Side-chain replacements in a minibinder against phosphoserine phosphatase

Target, phosphoserine phosphatase: MIKLCVFDFDATLMDGETIDILATAHGKGNQISEITRYAMAGELDFFESLQKRVSFLKGMSYKKVLELGSTLPLMHGAHELIQYLKSKNIQIVIFSGGFHEGIDPAMQKLGINLGFANYLHHKNDILTGLIGGEIMFSNSKGLMLQRLKSFLNLKTDEVMCVGDGANDLAMFNESGLKIAFCAKEILRSQADICIDIKDLKEIIKVI

Starting minibinder: MSEEEKERKRRLKIAKKLKKELKKLLRDIPPFVKNEDGEIVLVDADGEELPEDEGKDYADFAFGLLDRIPDKLEKLVK

The two are predicted to dock like this:
């Protein structure tokens, strides 16, 4: 019986890539979008690409970052899936290699109480181009899930994960039901179920 | 000690272990690098060592975020 569902955020609960949205608003969209695509496909190391991409945000207004983070588009079917999981007494957590500036407003809108991600470092309301936090490296989601299972006294077969990219492989390895949602090939090959319709309600049909 | 206190201590120990593991990993990857003297230092995206004040400010920020993990995990079970 599933007791915990872990979600990726970008391209999963949120319809887009947060860093690309910030970069476009900062006039750096072209410089970042190819790096993001290769990193999510597993063709670049996640952490090395994260640092480089965030460095292009140096000088961006933190107030603008918060404004953009509060208006991120949620994935179609997100509210319905979250309500369904709650009705089954399944706990919900977000693990994101992105930013609390994006996931925290989304968590409030979706009624999700726990998320792990990073923060954009800033001084005097200006981004420094540095990043720090809880999901900084390729195995962070796996390590976090391993410890969360121990903390909650959960067996692997009581945990499901939903993600789309290479940085979700580590949490798949720690879960019993692995759902690839409109995902990159590297993740699909390790999934129990692949959902290729861009609507999270499709997950309700298979759990 | 009550069973509730024993369980809270166990959970706190697990949460602290996670924080320690993440702190270790954070030091081994950029922006944390070893300089020629073998010291762990912070660098910008171009690989240049940050001035001492900026490096300290960032390190306090980054490692300070990990200090909240125990409290975050406790919220999940309430």
């Amino acid at each position: 019986m599933i007791k915990l569902c872990v979600f990726d955020f970008d391209a999963t609960l949120m319809d887009g890539e947060t860093i690309d949205i910030l970069a476009t608003a900062h006039g750096k969209g072209n410089q970042i979008s190819e790096i993001t695509r290769y990193a999510m496909a597993g063709e670049l190391d996640f952490f090395e690409s994260l640092q480089k991409r965030v460095s292009f945000l140096k000088g961006m207004s933190y107030k603008k970052v918060l404004e953009l983070g509060s208006t991120l588009p949620l994935m179609h079917g997100a509210h319905e899936l979250i309500q369904y999981l709650k009705s089954k007494n399944i706990q919900i957590v977000i693990f994101s290699g992105g930013f609390h500036e994006g996931i925290d407003p989304a968590m409030q809108k979706l009624g999700i109480n726990l998320g792990f991600a990073n923060y954009l470092h800033h001084k005097n309301d200006i981004l420094t181009g540095l990043i720090g936090g809880e999901i900084m490296f390729s195995n962070s989601k796996g390590l976090m899930l391993q410890r969360l299972k121990s903390f909650l006294n959960l067996k692997t077969d009581e945990v499901m994960c939903v993600g789309d990219g290479a940085n979700d492989l580590a949490m798949f390895n720690e879960s019993g039901l692995k759902i690839a949602f409109c995902a990159k090939e590297i993740l699909r090959s390790q999934a129990d179920i692949c959902i290729d319709i861009k609507d999270l309600k499709e997950i309700i049909k298979v759990i | 000690m009550s069973e509730e206190e024993k369980e809270r201590k166990r959970r706190l120990k697990i949460a602290k272990k996670l924080k320690k593991e993440l702190k270790k990993l954070l030091r081994d990857i950029p922006p944390f690098v070893k300089n020629e003297d073998g010291e762990i230092v912070l660098v910008d995206a171009d690989g240049e060592e940050l001035p001492e004040d900026e490096g300290k400010d960032y390190a306090d920020f980054a490692f300070g975020l990990l200090d909240r993990i125990p409290d975050k995990l406790e919220k999940l079970v309430k």

All structures and changes in binding described here were computed, not measured.

The first mutant changed the binder's P to Y at position 30, P to F at 31 and L to T at 66. Predicted binding was greatly reduced relative to the parent, here the starting design. Both prolines had rested against target F47, and L66 against target E134. Losing the prolines may have loosened their loop, but no reliable complex emerged to show new contacts.

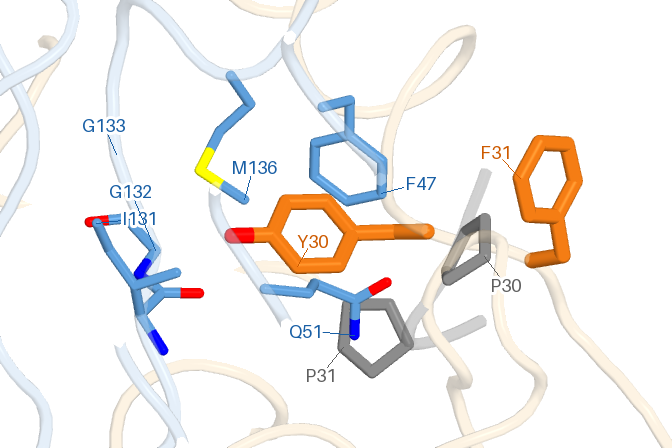
P to Y at 30 and P to F at 31 on the parent's pose, with old side chains gray, new ones orange and target residues, including F47 and Q51, blue. The close-ups each come from a single predicted structure, whose polar contacts are dashed; the text counts only contacts that most of the models share.

Next came Y to M at position 58, F to T at 61 and L to V at 76, together computed to be highly unfavorable. The two rings had lain against target H121, while L76 had reached target V93, L114, L148 and L152. The mutant could not be placed with confidence, perhaps because smaller side chains filled these sites poorly.

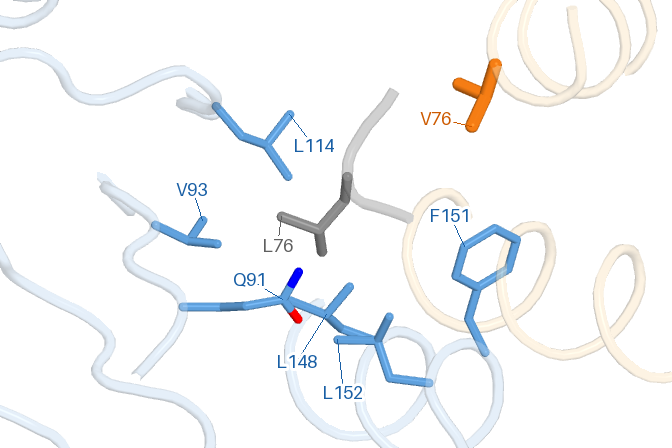
L to V at 76 on the parent's pose, among target V93, L114, L148 and L152.

A mutant with L to W at position 25, Y to W at 58 and K to Q at 72 was expected to be a much weaker binder. Its position on the target was uncertain. The tryptophans may have crowded target F137 and L130, and neutral glutamine could not reproduce the lysine's salt bridge to target E134.

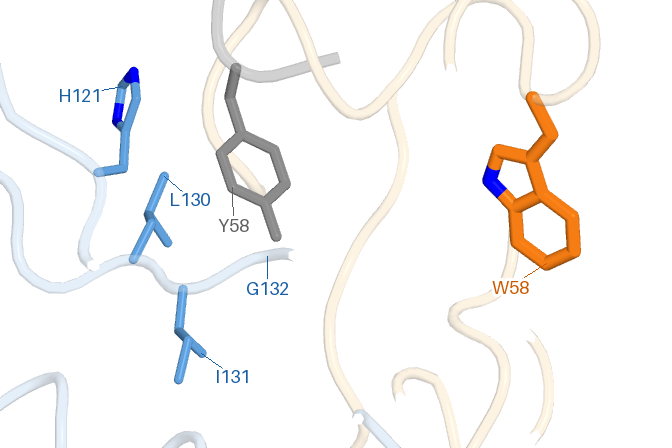
Y to W at 58 on the parent's pose, beside target H121, L130 and I131.

Combining E to D at position 21 with L to F at both 22 and 25 was predicted to impair binding severely. In the parent, E21 had paired with target R147, and the leucines had touched target L143 and F137. No dependable arrangement was found, and two rigid rings may have been too bulky for this helix face.

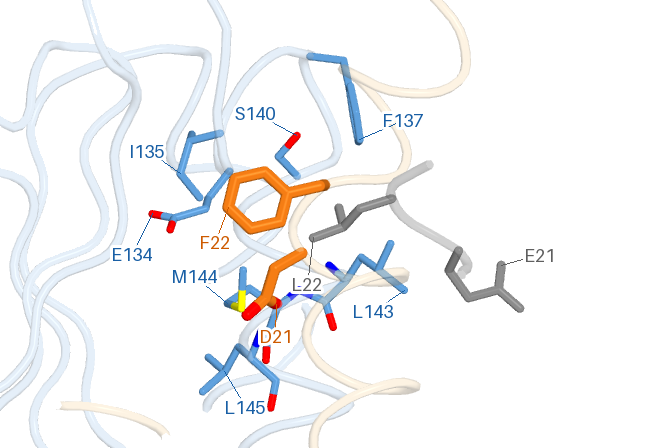
E to D at 21 and L to F at 22 on the parent's pose, near target F137, L143 and M144.

With P to W at position 31, D to W at 57 and I to N at 69, the design was far less likely to bind, by the model. It sat differently, with residue 31 leaving target F47 and Q51 for Y119 and H121. The binder lost D57's hydrogen bond to target H121, and neither W57 nor N69 found a lasting partner.

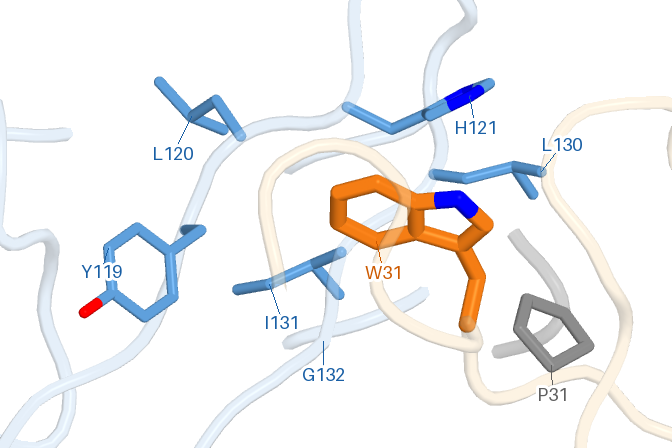
P to W at 31 near target Y119 and H121, with the parent overlaid on the mutant's pose.

The replacements L to W at position 25, R to M at 68 and L to T at 76 reduced predicted binding. The binder again lay differently, and none of the new residues held a consistent contact. Small, polar threonine was probably a poor match for the hydrophobic cluster that had surrounded binder L76.

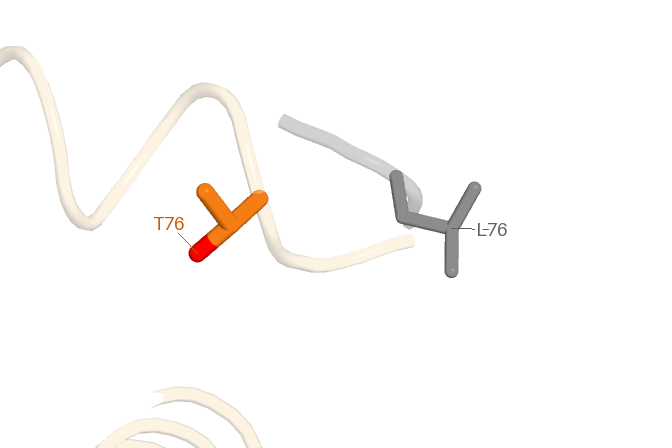
L to T at 76, with the parent overlaid on the mutant's pose.

Combining E to D at position 21, P to D at 31 and F to Y at 61 was predicted to improve binding greatly. Binder D21 kept the salt bridge to target R147, Y61 stayed against target Y119 and H121, and D31 gave up the proline's contacts. Elsewhere, binder E7 gained a hydrogen bond to target N153, and A15 and L42 met target F151 and L130, while binder L22, P30 and K72 each lost a contact. A subtle reseating may have helped, but the contacts singled out no replacement. This mutant became the parent.

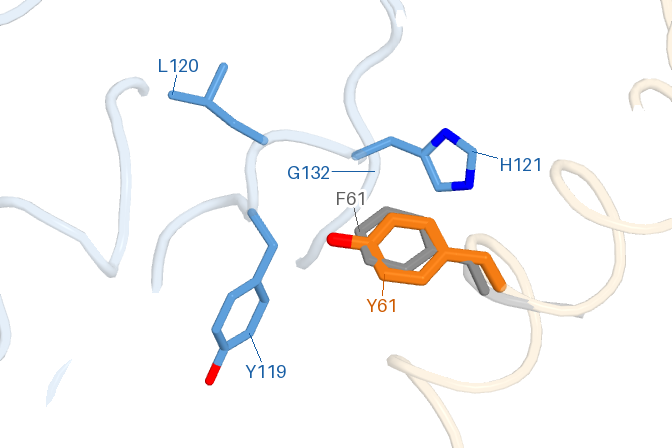
F to Y at 61, beside target Y119 and H121.

Changing D to F at position 21, I to W at 69 and K to S at 72 was computed to be very unfavorable, and gave no trustworthy complex. It removed the charges that had paired with target R147 and E134. Tryptophan may also have been too large where isoleucine had fitted against target F116.

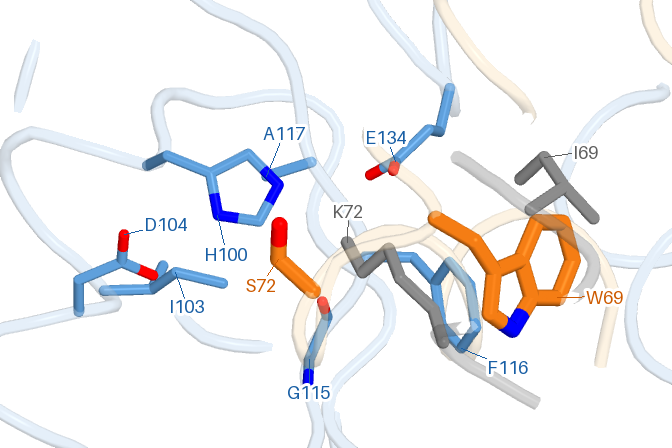
I to W at 69 and K to S at 72 on the parent's pose, near target G115, F116 and E134.

After D to R at position 57, L to M at 66 and L to S at 73, predicted binding fell sharply, with no clear placement. Binder D57 had only grazed target H121, and L66 had leaned on target E134. One plausible cost was serine's inability to cover target F116 and F151 as L73 had.

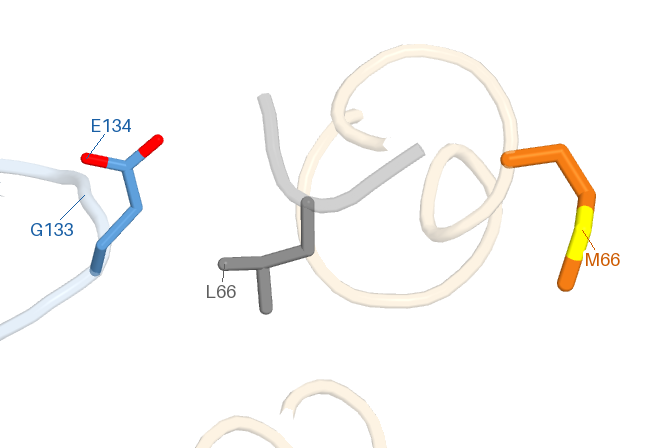
L to M at 66 on the parent's pose, beside target G133 and E134.

A mutant with I to N at position 29, D back to P at 31 and L to V at 42 was expected to be a stronger binder. Its N29 retained target F137 but lost F47, P31 made only glancing contacts, and V42 let go of target L130. The gains lay elsewhere: the backbone of binder P30 hydrogen-bonded to target Q51, and binder A45 and D46 engaged target K52, the aspartate through a salt bridge. These may have outweighed the lost packing. All three replacements were carried into the new parent.

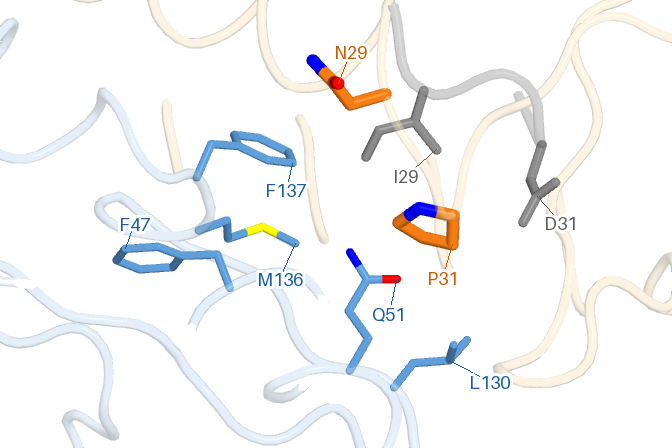
I to N at 29 and D to P at 31, near target F47, Q51 and F137.

Replacing R with E at position 11, L with R at 18 and L with M at 76 made binding far less likely, by the model. The new contacts could not be established. Binder R11 had lain on target F151, and L18 on target M144 and R147, so an arginine at 18 may have met charge repulsion. Methionine may also have fitted the site of L76 less snugly.

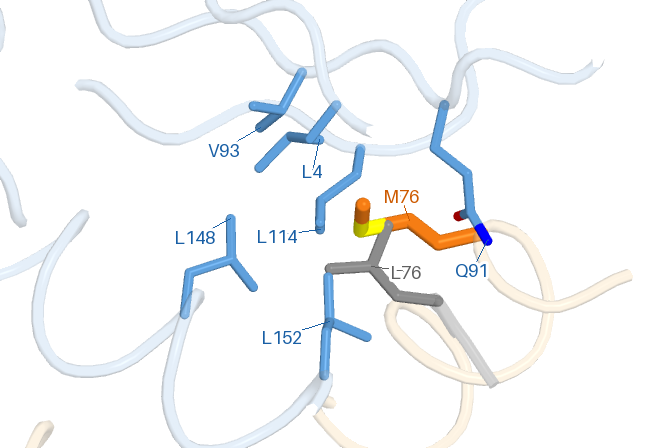
L to M at 76, among target V93, L114, L148 and L152.

The set of R to W at position 10, P to F at 31 and D to N at 57 was predicted to impair binding badly, leaving the complex ill-defined. Binder R10 had hydrogen-bonded to the backbone of target S150 and F151, which tryptophan would struggle to copy. Asparagine may also have altered the hydrogen bond to target H121.

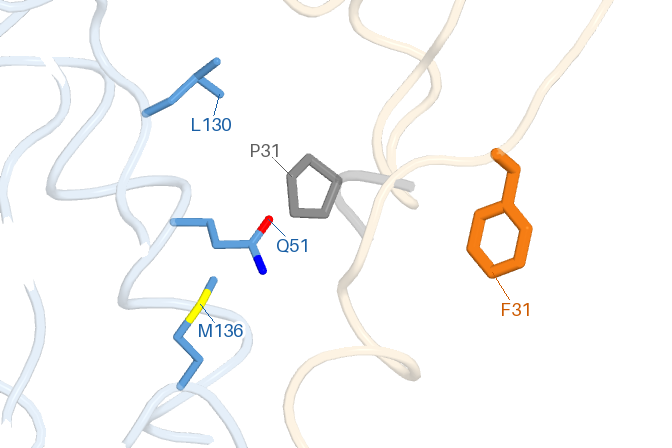
P to F at 31 on the parent's pose, near target Q51, L130 and M136.

With R to T at position 10, P to S at 31 and R to E at 68, predicted binding was much reduced. Binder S31 formed a hydrogen bond to the backbone of target I131, but T10 and E68 had no stable partners. The binder shifted, separating its E7, I14 and L26 from target N153, R147 and M136, respectively. The new bond apparently could not offset these losses.

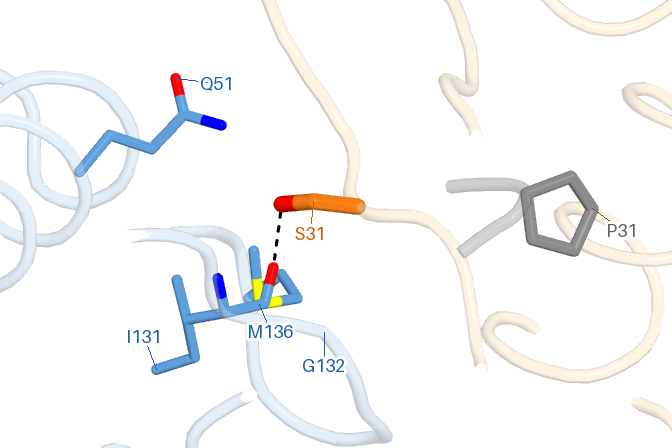
P to S at 31 near target Q51 and I131, with the parent overlaid on the mutant's pose.

Changing K to E at position 17, P to S at 30 and L to N at 65 left predicted binding essentially unchanged. Binder E17 turned a like-charge approach to target R147 into a salt bridge, and S30 added a hydrogen bond to target Q51. Binder L22 and Y61 also gained contacts, but N65 lost target G132 and L26 lost target M136. Gains and losses may have cancelled, and the parent was kept.

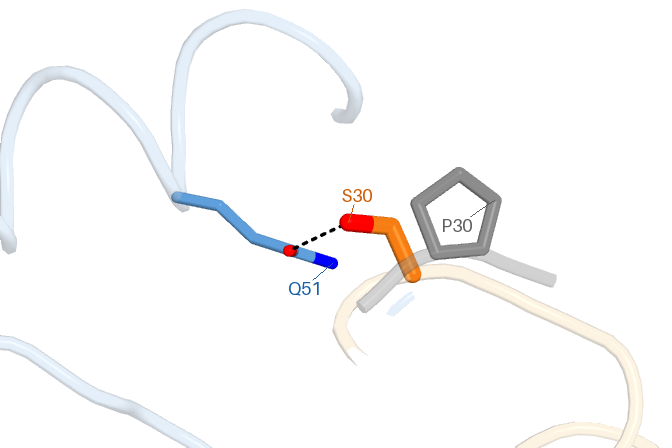
P to S at 30, beside target Q51.

A mutant with P to I at position 31, Y to I at 58 and L to T at 76 was expected to be a far weaker binder, and had no convincing placement. The parent's Y58 had both covered target H121 and L130 and hydrogen-bonded to the backbone of target I131. Isoleucine lacks that ring and hydroxyl, and threonine probably underfilled the hydrophobic site at binder position 76.

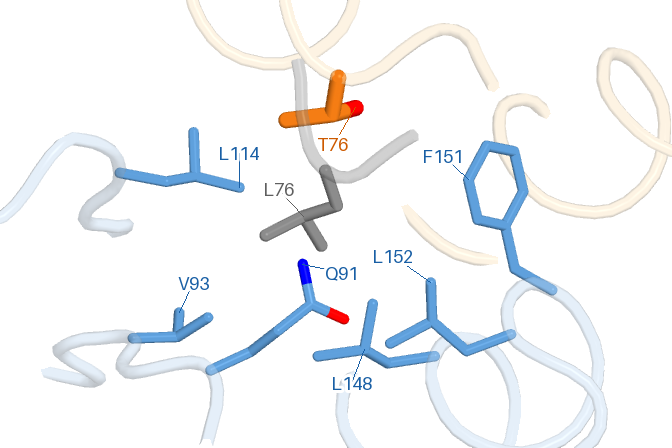
L to T at 76 on the parent's pose, among target V93, L114, L148 and L152.

The best design overall was the tenth mutant, expected to be a much stronger binder than the start and modelled with a confident interface. It carried E to D at position 21, I to N at 29, L to V at 42 and F to Y at 61.

Final sequence: MSEEEKERKRRLKIAKKLKKDLKKLLRDNPPFVKNEDGEIVVVDADGEELPEDEGKDYADYAFGLLDRIPDKLEKLVK

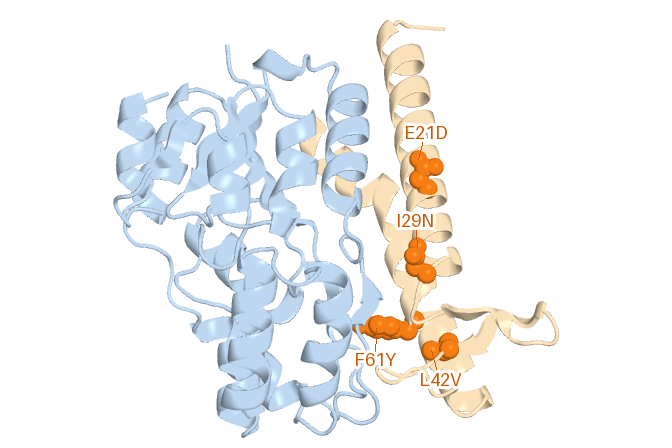
The final complex, with the target pale blue, the binder pale orange and side chains that differ from the start as orange spheres.

Against this target, the predictions favored two helices with well-fitted hydrophobic side chains. On the binder's first helix, I14, A15 and L18 covered target F151, R147 and M144, and L25 met target F137. On the second, aromatic residues at 58 and 61 lay against target H121, I69 and L73 against target F116, and L76 among target V93, L114, L148 and L152.

Around that core, they favored an acidic residue at binder position 21 for target R147, lysine at 72 for target E134, aspartate at 46 for target K52, and arginine at 10 for the target backbone at S150 and F151. They disfavored combinations that shrank binder Y58, L73 or L76, removed R10 or K72, or put large rings at 25 or 31. Because every mutant carried three replacements, these preferences for individual positions remain inferences.